The target is a helix-turn-helix domain-containing protein from Bacillales.

Target sequence: MSDSYIRAGHTRSGFSMMYHEIFDLYHPYIGDTATLIYLYLLRSRNNEAGHRDLGKAWRGRRGMAEKFRVSYSTLKVIDEVLQVVGLIRIETKPSGRGRDKIIYIVNDPLDRYAFREIEPHIIEGLARVYRSDPRAKSVLGKEKLNEIADRDV

Starting nanobody, numbered sequentially along the chain: ELQLVESGGGLVQAGGSLTVSCAASGDTFRVYVMGWSRQAPGKERELVAEIYIFGDTSYADTVKGRFTISRDNAKNTLYLQMNSLKPEDTAMYYCAARLYFQPPDGGRHWGQGTQVTVSG

Backbone model:
């Protein structure tokens, strides 16, 4: 049986590179939809050095839910999961129109060494999400779900 | 389990500079959001600065532009560089830590503090 191979095809501008750790280390914990949402936020992030909004992404909740075909309650769980693993932080700003604005602070993933050091704490944090919201079971990565679910009270 | 020990406090003239440090031990330092809080006599404890695990920072308005928080994960040490000191900066300065995956109002570990006194 031969192995599969990947090689470069035709390349263009208007692309983003992604860190290998996103799929290698994080995806087993956060699952498919959370990974896609994180990549979407990362694509949307301001990366201009010196800009006041450096590292921020701004996206409407309704648009996110519609794009990824998830309920608002599922999106809330995804936000919690992404924050627990340290890929995002969420800020709310008061709006003069009654509804707070959501600002995503979007972090790069940890490298492998740093991830290994914090992985037990990641599992503990995800276990708390798992126990606090029944939707977490369907959101979390299947590969690590049992390990998360088995982490103590 | 995380233990925090502050140092570097002392007496400084107004307009002067001082660096305080916090040495951490007993757990994995890099998974903690680290911060400095201060408490003047008769006042409530005030959050001064925080530094997150990826290095992004936040500051209280009263110190913004004058104070700089930094961390050295290899040495398990947190720093606060204080410039342009004013008498109202006089306080006991406490090192604080919370696990990065806990909400901001979750439990914090605190050191015992280091006194900074700004005269003049």
């Amino acid at each position: 049986m031969s192995d599969s191979y990947i090689r470069a095809g035709h390349t263009r501008s208007g692309f983003s590179m992604m860190y290998h750790e996103i799929f290698d280390l994080y995806h087993p914990y956060i699952g498919d939809t959370a990974t896609l949402i994180y990549l979407y936020l990362l694509r949307s992030r301001n990366n201009e050095a010196g800009h006041r909004d450096l590292g921020k992404a701004w996206r409407g909740r309704r648009g996110m839910a519609e794009k990824f075909r998830v309920s608002y309650s599922t999106l809330k769980v995804i936000d919690e999961v992404l924050q627990v693993v340290g890929l995002i932080r969420i800020e709310t700003k008061p709006s003069g129109r009654g509804r707070d604005k959501i600002i995503y602070i979007v972090n790069d993933p940890l490298d492998r060494y740093a991830f290994r050091e914090i992985e037990p704490h990641i599992i503990e944090g995800l276990a708390r999400v798992y126990r606090s919201d029944p939707r977490a079971k369907s959101v979390l990565g299947k590969e690590k779900l049992n390990e998360i679910a088995d982490r103590d009270v | 389990e995380l233990q925090l020990v502050e140092s570097g406090g002392g007496l400084v003239q107004a307009g002067g500079s001082l660096t305080v440090s916090c040495a951490a031990s007993g757990d994995t330092f890099r998974v903690y959001v680290m911060g400095w809080s201060r408490q003047a006599p008769g006042k409530e404890r005030e959050l001064v600065a925080e530094i997150y695990i990826f290095g992004d920072t936040s500051y209280a308005d009263t110190v913004k532009g004058r104070f700089t928080i930094s961390r050295d994960n290899a040495k398990n040490t947190l720093y606060l560089q204080m410039n342009s000191l004013k008498p109202e900066d006089t306080a006991m300065y406490y090192c604080a830590a919370r696990l990065y995956f806990q909400p901001p109002d979750g439990g914090r570990h605190w050191g015992q503090g280091t006194q900074v006194t700004v005269s003049g």

Every structure and outcome here is a computed prediction, not a measurement.

## Trial 1

Problem: Should we worry that V31I and F54K might wreck binding?

Solution: Binding is predicted to worsen, so yes. The mutations enlarge a branched side chain in CDR1 and trade an aromatic ring for a positive charge in CDR2. Neither design docks convincingly, so contacts cannot explain the result.

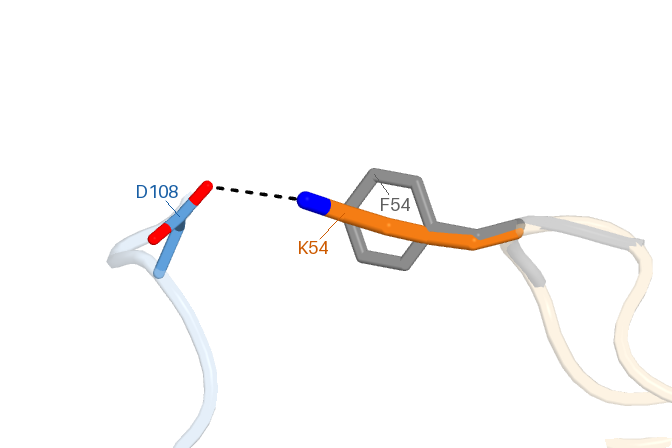
F54K near target Asp108, with the old binder laid onto the new pose; in close-ups, old side chains are grey, new ones orange and target residues blue. Here and below, any dashes link polar atoms that lie close in one sampled model; the text goes by what most predictions agree on, which may be fewer bonds.

## Trial 2

Problem: Does combining F54L with F101L favour or disfavour binding?

Solution: It disfavours predicted binding. Leucine replaces aromatic rings in CDR2 and CDR3, staying hydrophobic but offering less surface. The binder's placement is uncertain before and after, leaving the cause open.

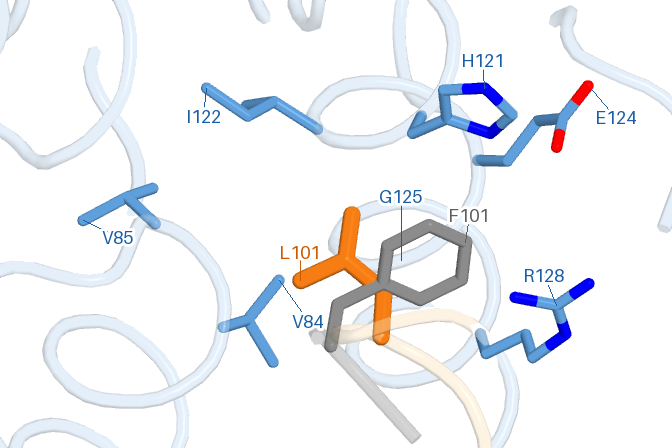
F101L with target Val84, His121, Glu124 and Gly125.

## Trial 3

Problem: The claim is that V31A binds better than the parent sequence. Agree or disagree?

Solution: Agree, it is predicted to bind far better. The binder now takes a well-defined position, with Ala31 of CDR1 against the target's helical Ile118 and His121. Alanine's small methyl probably fits where valine or isoleucine would crowd the helix. V31A joins the parent sequence.

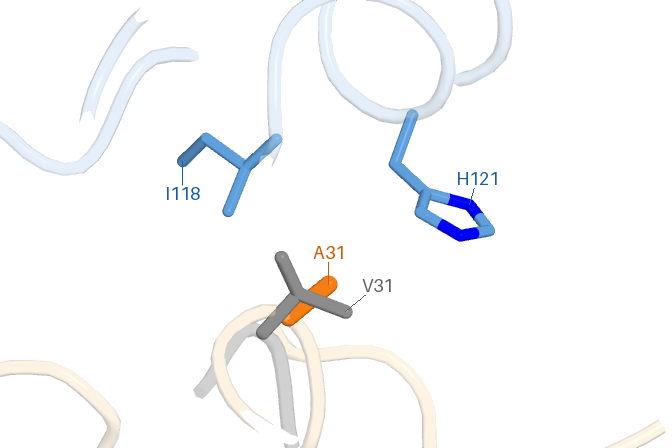
V31A with target Ile118 and His121.

## Trial 4

Problem: Can you tell how binding shifts, if at all, with Y52F and F101Y?

Solution: Predicted binding shifts upward, and both mutations are carried forward. In CDR2, Phe52 rests against target Arg89 as tyrosine did. In CDR3, Tyr101 keeps target Val84, His121 and Gly125 but leaves Glu124. Binder Phe54 also moves from target Gly86 to Asp108. One ring loses a hydroxyl and another gains one, but the contacts do not reveal which change helps.

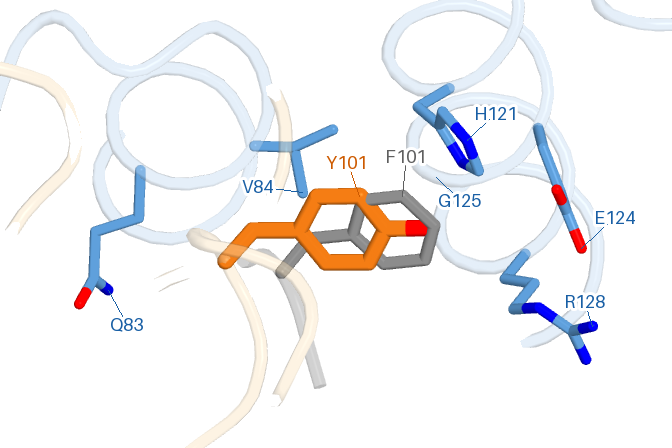
F101Y with target Val84, His121, Glu124 and Gly125.

## Trial 5

Problem: If you tried F52Y, D56Q and L99Y, what would you anticipate?

Solution: A large decline in predicted binding. Asp56 of CDR2 forms a salt bridge with target Arg89, whereas neutral Gln56 only grazes target Ile105 and Asn107. Binder Tyr52 and Tyr99 keep their respective target partners, Arg89 and His121, but binder Tyr101 loses His121. The broken charge pair is a likely cause, though it is not tested alone.

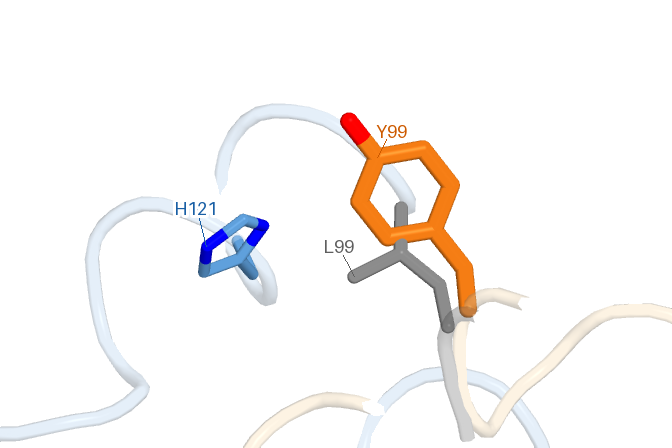
L99Y with target His121.

## Trial 6

Problem: Is there reason to fear that F52Q and Y100Q might spoil binding?

Solution: Yes, binding is predicted to be far worse. Tyr100 of CDR3 hydrogen-bonds to the target's Val84 backbone and lies against Val84, Val85, Gly86 and Ile118. Glutamine keeps the bond but covers only Val84, while binder Gln52 still meets target Arg89. The hydrogen bond apparently cannot make up for the missing rings.

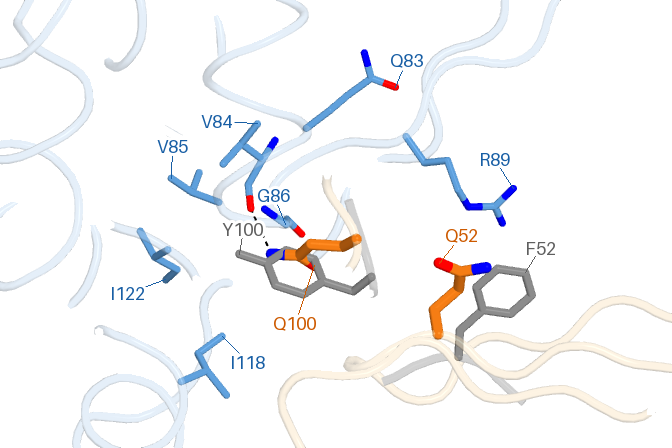
Y100Q and F52Q with target Val84, Val85, Gly86, Arg89 and Ile118.

## Trial 7

Problem: Comment on whether D27Y favours or disfavours binding.

Solution: It disfavours binding in the prediction. Asp27 of CDR1 hydrogen-bonds to target His121, while tyrosine finds no lasting partner. New contacts elsewhere, including binder Thr28 against His121, do not compensate, which suggests that the hydrogen bond matters.

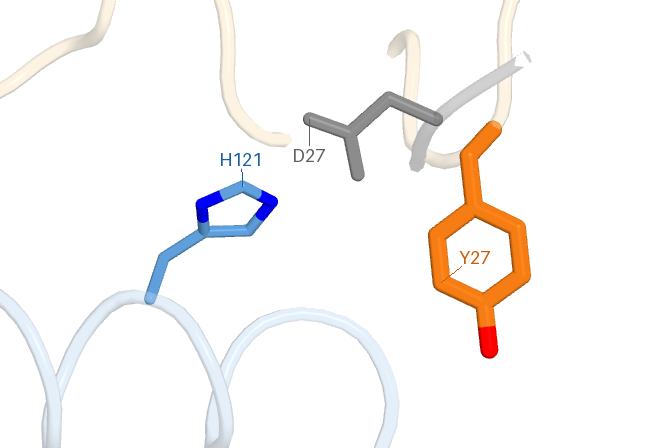
D27Y with target His121.

## Trial 8

Problem: Suppose someone says R30I, F52Y and Y101P improve on the parent sequence. Do you agree?

Solution: Disagree; modelled binding is far worse. In CDR1, Ile30 gives up arginine's salt bridge to target Glu117, and in CDR3, Pro101 loses target Gly125. Binder Tyr52 stays on target Arg89. The binder's unchanged Asp27 and Ala31 also lose their hold on the target helix, so the damage spreads, perhaps because proline constrains the neighbouring loop.

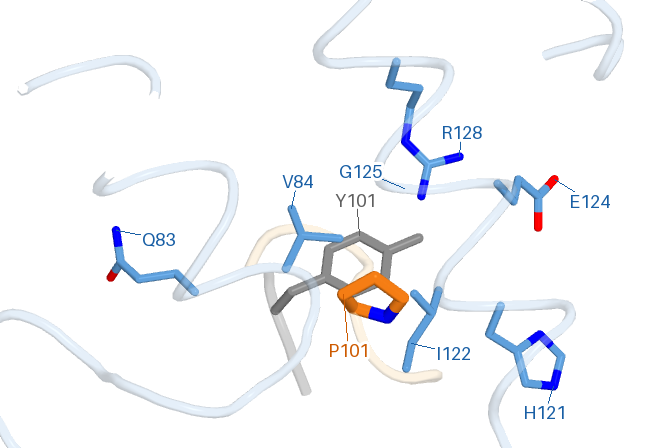
Y101P with target Val84, His121 and Gly125.

## Trial 9

Problem: Which way, if any, does binding shift with Y100R?

Solution: It is predicted to shift sharply downward. Arg100 leaves the target patch of Val84, Val85, Gly86 and Ile118 and bonds to the backbone of Gln83. Binder Tyr101 moves too, from target Val84 and His121 to Glu124 and Arg128. This single mutation suggests that the largely nonpolar patch suits a ring much better than a flexible, charged chain.

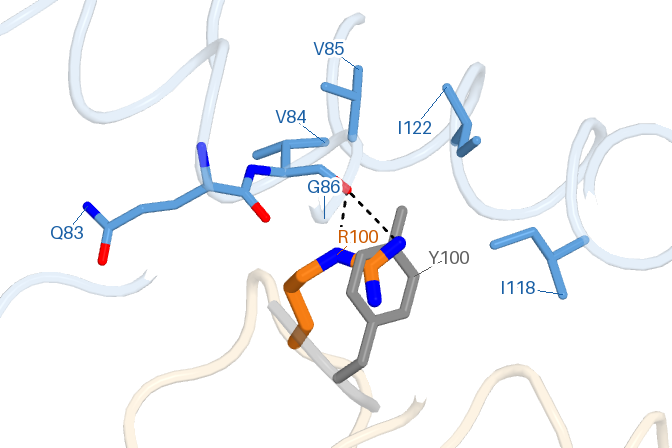
Y100R with target Gln83, Val84, Val85, Gly86 and Ile118.

## Trial 10

Problem: What would you expect from R30L with Y100F?

Solution: A decline in computed binding. Leu30 still touches target Ala114 and Ile118 but cannot pair with Glu117. Phe100 covers tyrosine's patch and adds target His121 and Ile122, yet the bond to the Val84 backbone goes along with the hydroxyl. Extra packing seems not to repay the polar losses, though either mutation could be responsible.

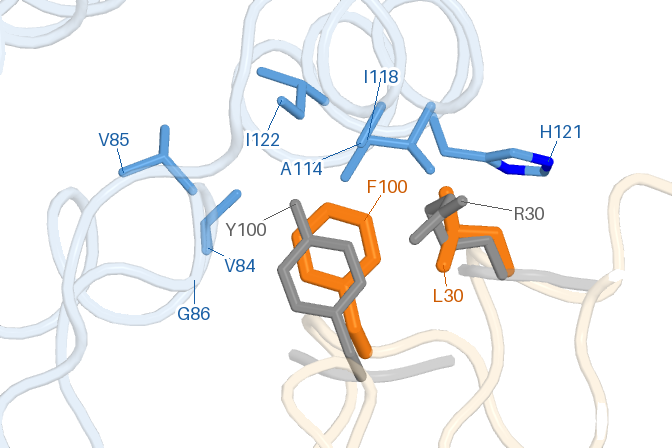
Y100F and R30L with target Val84, Ala114, Ile118, His121 and Ile122.

## Trial 11

Problem: Should we be concerned that F52W and Y101V might wreck binding?

Solution: Yes, it is predicted to worsen greatly. The larger Trp52 remains against target Arg89, but the shorter Val101 no longer reaches target Val84. Binder Asp27 also loses its bond to target His121, and binder Tyr100 loses target Gly86. Either size change may unsettle the fit.

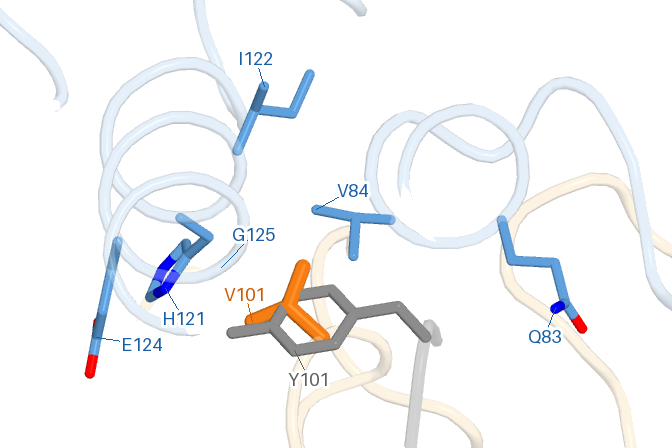
Y101V with target Val84, His121 and Gly125.

## Trial 12

Problem: Do D27N, A31T and Y101L together favour or disfavour binding?

Solution: They strongly disfavour predicted binding, and the variant cannot be placed reliably. In the parent sequence, all these positions contact target His121. Removing a charge, enlarging the alanine and dropping a ring plausibly disrupts that cluster, but their effects cannot be separated.

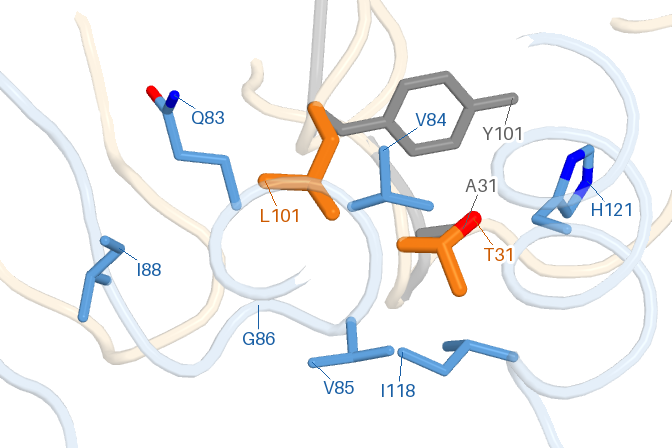
Y101L and A31T, with the variant laid onto the earlier design's pose, near target Val84, Ile118 and His121.

## Trial 13

Problem: The claim is that R30L with F54K makes a better binder. Agree or disagree?

Solution: Disagree; predicted binding is about equal, and the parent sequence stays. Leu30 again loses the salt bridge to target Glu117. Lys54 keeps target Asn107 and Asp108, loses Leu110, and hydrogen-bonds to the backbones of Asp108 and Pro109. Either these bonds offset the loss, or the bridge matters little and Y100F explains the decline in trial 10.

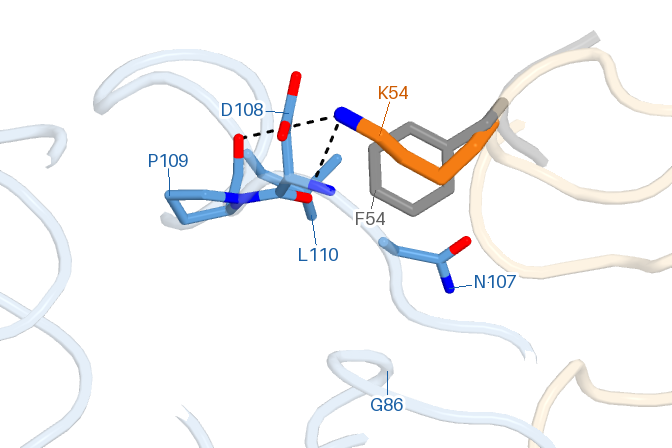
F54K with target Asn107, Asp108, Pro109 and Leu110.

## Trial 14

Problem: Could you say how binding shifts, if at all, with D27E?

Solution: It shifts downward in the prediction. Glutamate keeps the charge but is one methylene longer, and the hydrogen bond to target His121 disappears. Together with D27Y, this suggests that the site depends on aspartate's particular reach.

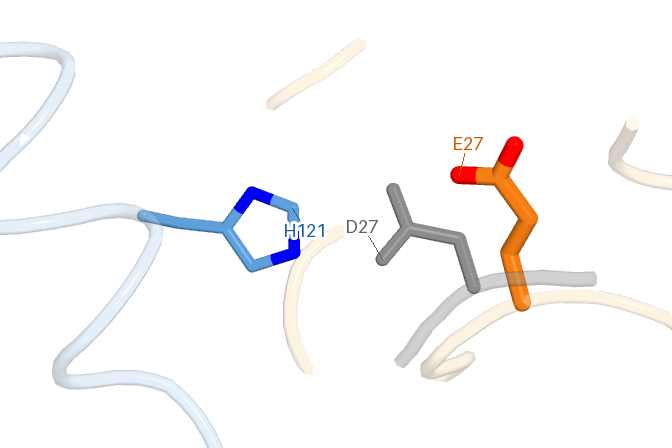
D27E with target His121.

## Trial 15

Problem: If you tried D27S and R30Y, what outcome would you anticipate?

Solution: A steep decline in predicted binding, with no dependable docking. These CDR1 mutations remove the aspartate that bonds to target His121 and the arginine that pairs with target Glu117. Losing both may release the loop from the helix.

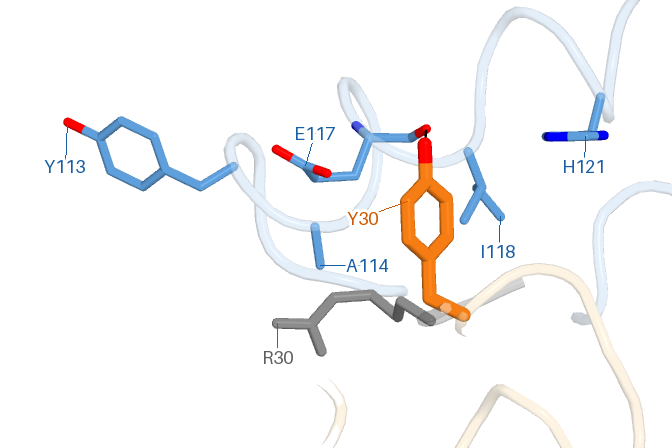
R30Y with target Ala114, Glu117, Ile118 and His121.

## Trial 16

Problem: Need we worry that F52Q and Y100L might harm binding?

Solution: Yes, binding is predicted to worsen. Gln52 stays against target Arg89, but Leu100 loses the backbone hydrogen bond and only brushes target Gln83 through Gly86. The decline is milder than with F52Q and Y100Q, perhaps because this nonpolar patch tolerates leucine better than glutamine.

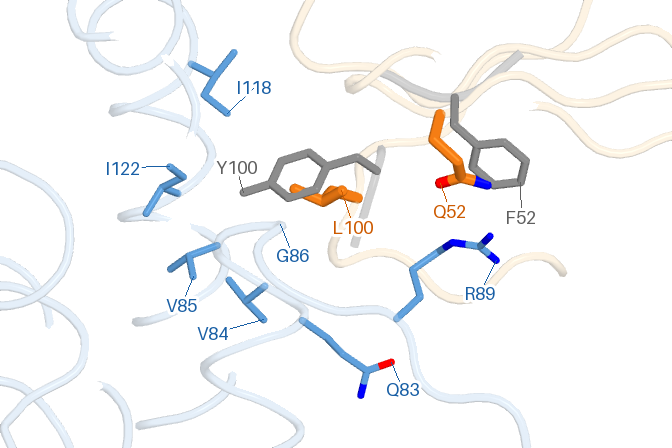
Y100L and F52Q with target Gln83, Val84, Val85, Gly86 and Arg89.

## Trial 17

Problem: Comment on whether I53L, F54G and R108K together favour or disfavour binding.

Solution: They favour predicted binding, and all enter the parent sequence. In CDR2, Leu53 settles against target Gly86, whereas isoleucine had no consistent partner. Gly54 gives up the ring's contacts with target Asp108 and Leu110 and merely skims Asn107. Binder position 108 in CDR3 makes no steady contact either way. Glycine may free the loop to seat leucine, but no mutation is isolated here.

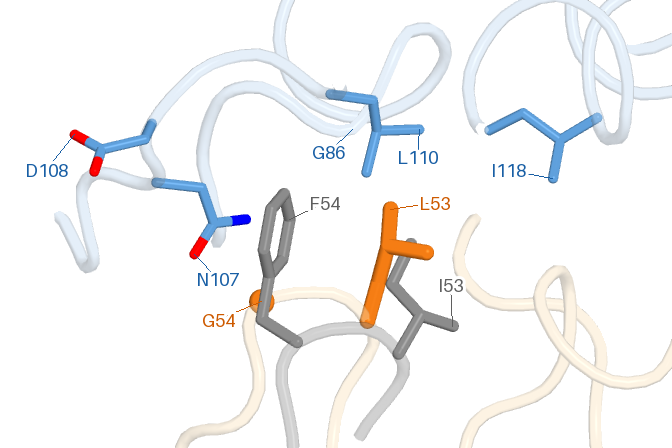
F54G and I53L with target Gly86, Asn107, Asp108 and Leu110.

## Trial 18

Problem: Someone claims that R30V, L99H and Y100V beat the parent sequence. Do you agree?

Solution: Disagree; predicted binding is far worse, and no trustworthy placement emerges. Valines cannot supply Arg30's salt bridge to target Glu117 or Tyr100's ring and hydroxyl at target Val84. Histidine also puts a polar group where binder Leu99 meets target His121. Any of these changes could contribute.

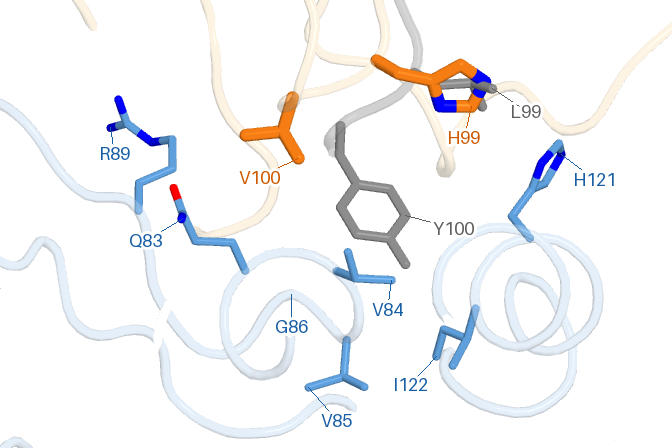
Y100V and L99H, with the variant laid onto the earlier design's pose, near target Val84, Val85, Gly86 and His121.

## What this target wants

The best design comes from trial 17. It carries V31A, Y52F, I53L, F54G, F101Y and R108K, has a confidently modelled interface, and is predicted to bind far better than the start.

Final sequence: ELQLVESGGGLVQAGGSLTVSCAASGDTFRAYVMGWSRQAPGKERELVAEIFLGGDTSYADTVKGRFTISRDNAKNTLYLQMNSLKPEDTAMYYCAARLYYQPPDGGKHWGQGTQVTVSG

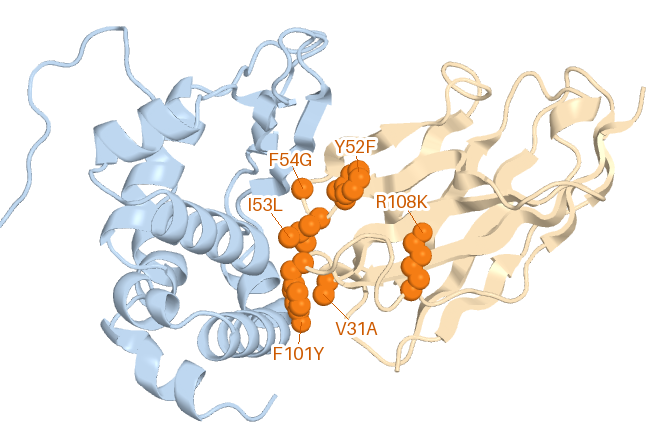
The final complex, with the target pale blue, the binder pale orange and side chains that differ from the start as orange spheres.

Along the target helix bearing Ile118 and His121, the predictions favour a small alanine at binder position 31 and a short, hydrogen-bonding aspartate at 27. Single mutations support both. Binder Thr28 and Arg30 meet target Glu117, although the arginine's salt bridge appears replaceable in at least one combination.

In CDR3, they favour Tyr100, whose ring covers the target's Val84 to Gly86 patch while the residue bonds to the backbone there. On either side, binder Leu99 and Tyr101 lie against target His121. In CDR2, they favour Phe52 and an acidic Asp56 at target Arg89, with Leu53 beside a flexible Gly54. Apart from Tyr100, these preferences rest on combined mutations.

The predictions argue against extra bulk at binder position 31, longer side chains at 27 and arginine at 100. More tentatively, they disfavour neutralising Asp56 or removing the aromatic rings at 52, 100 and 101.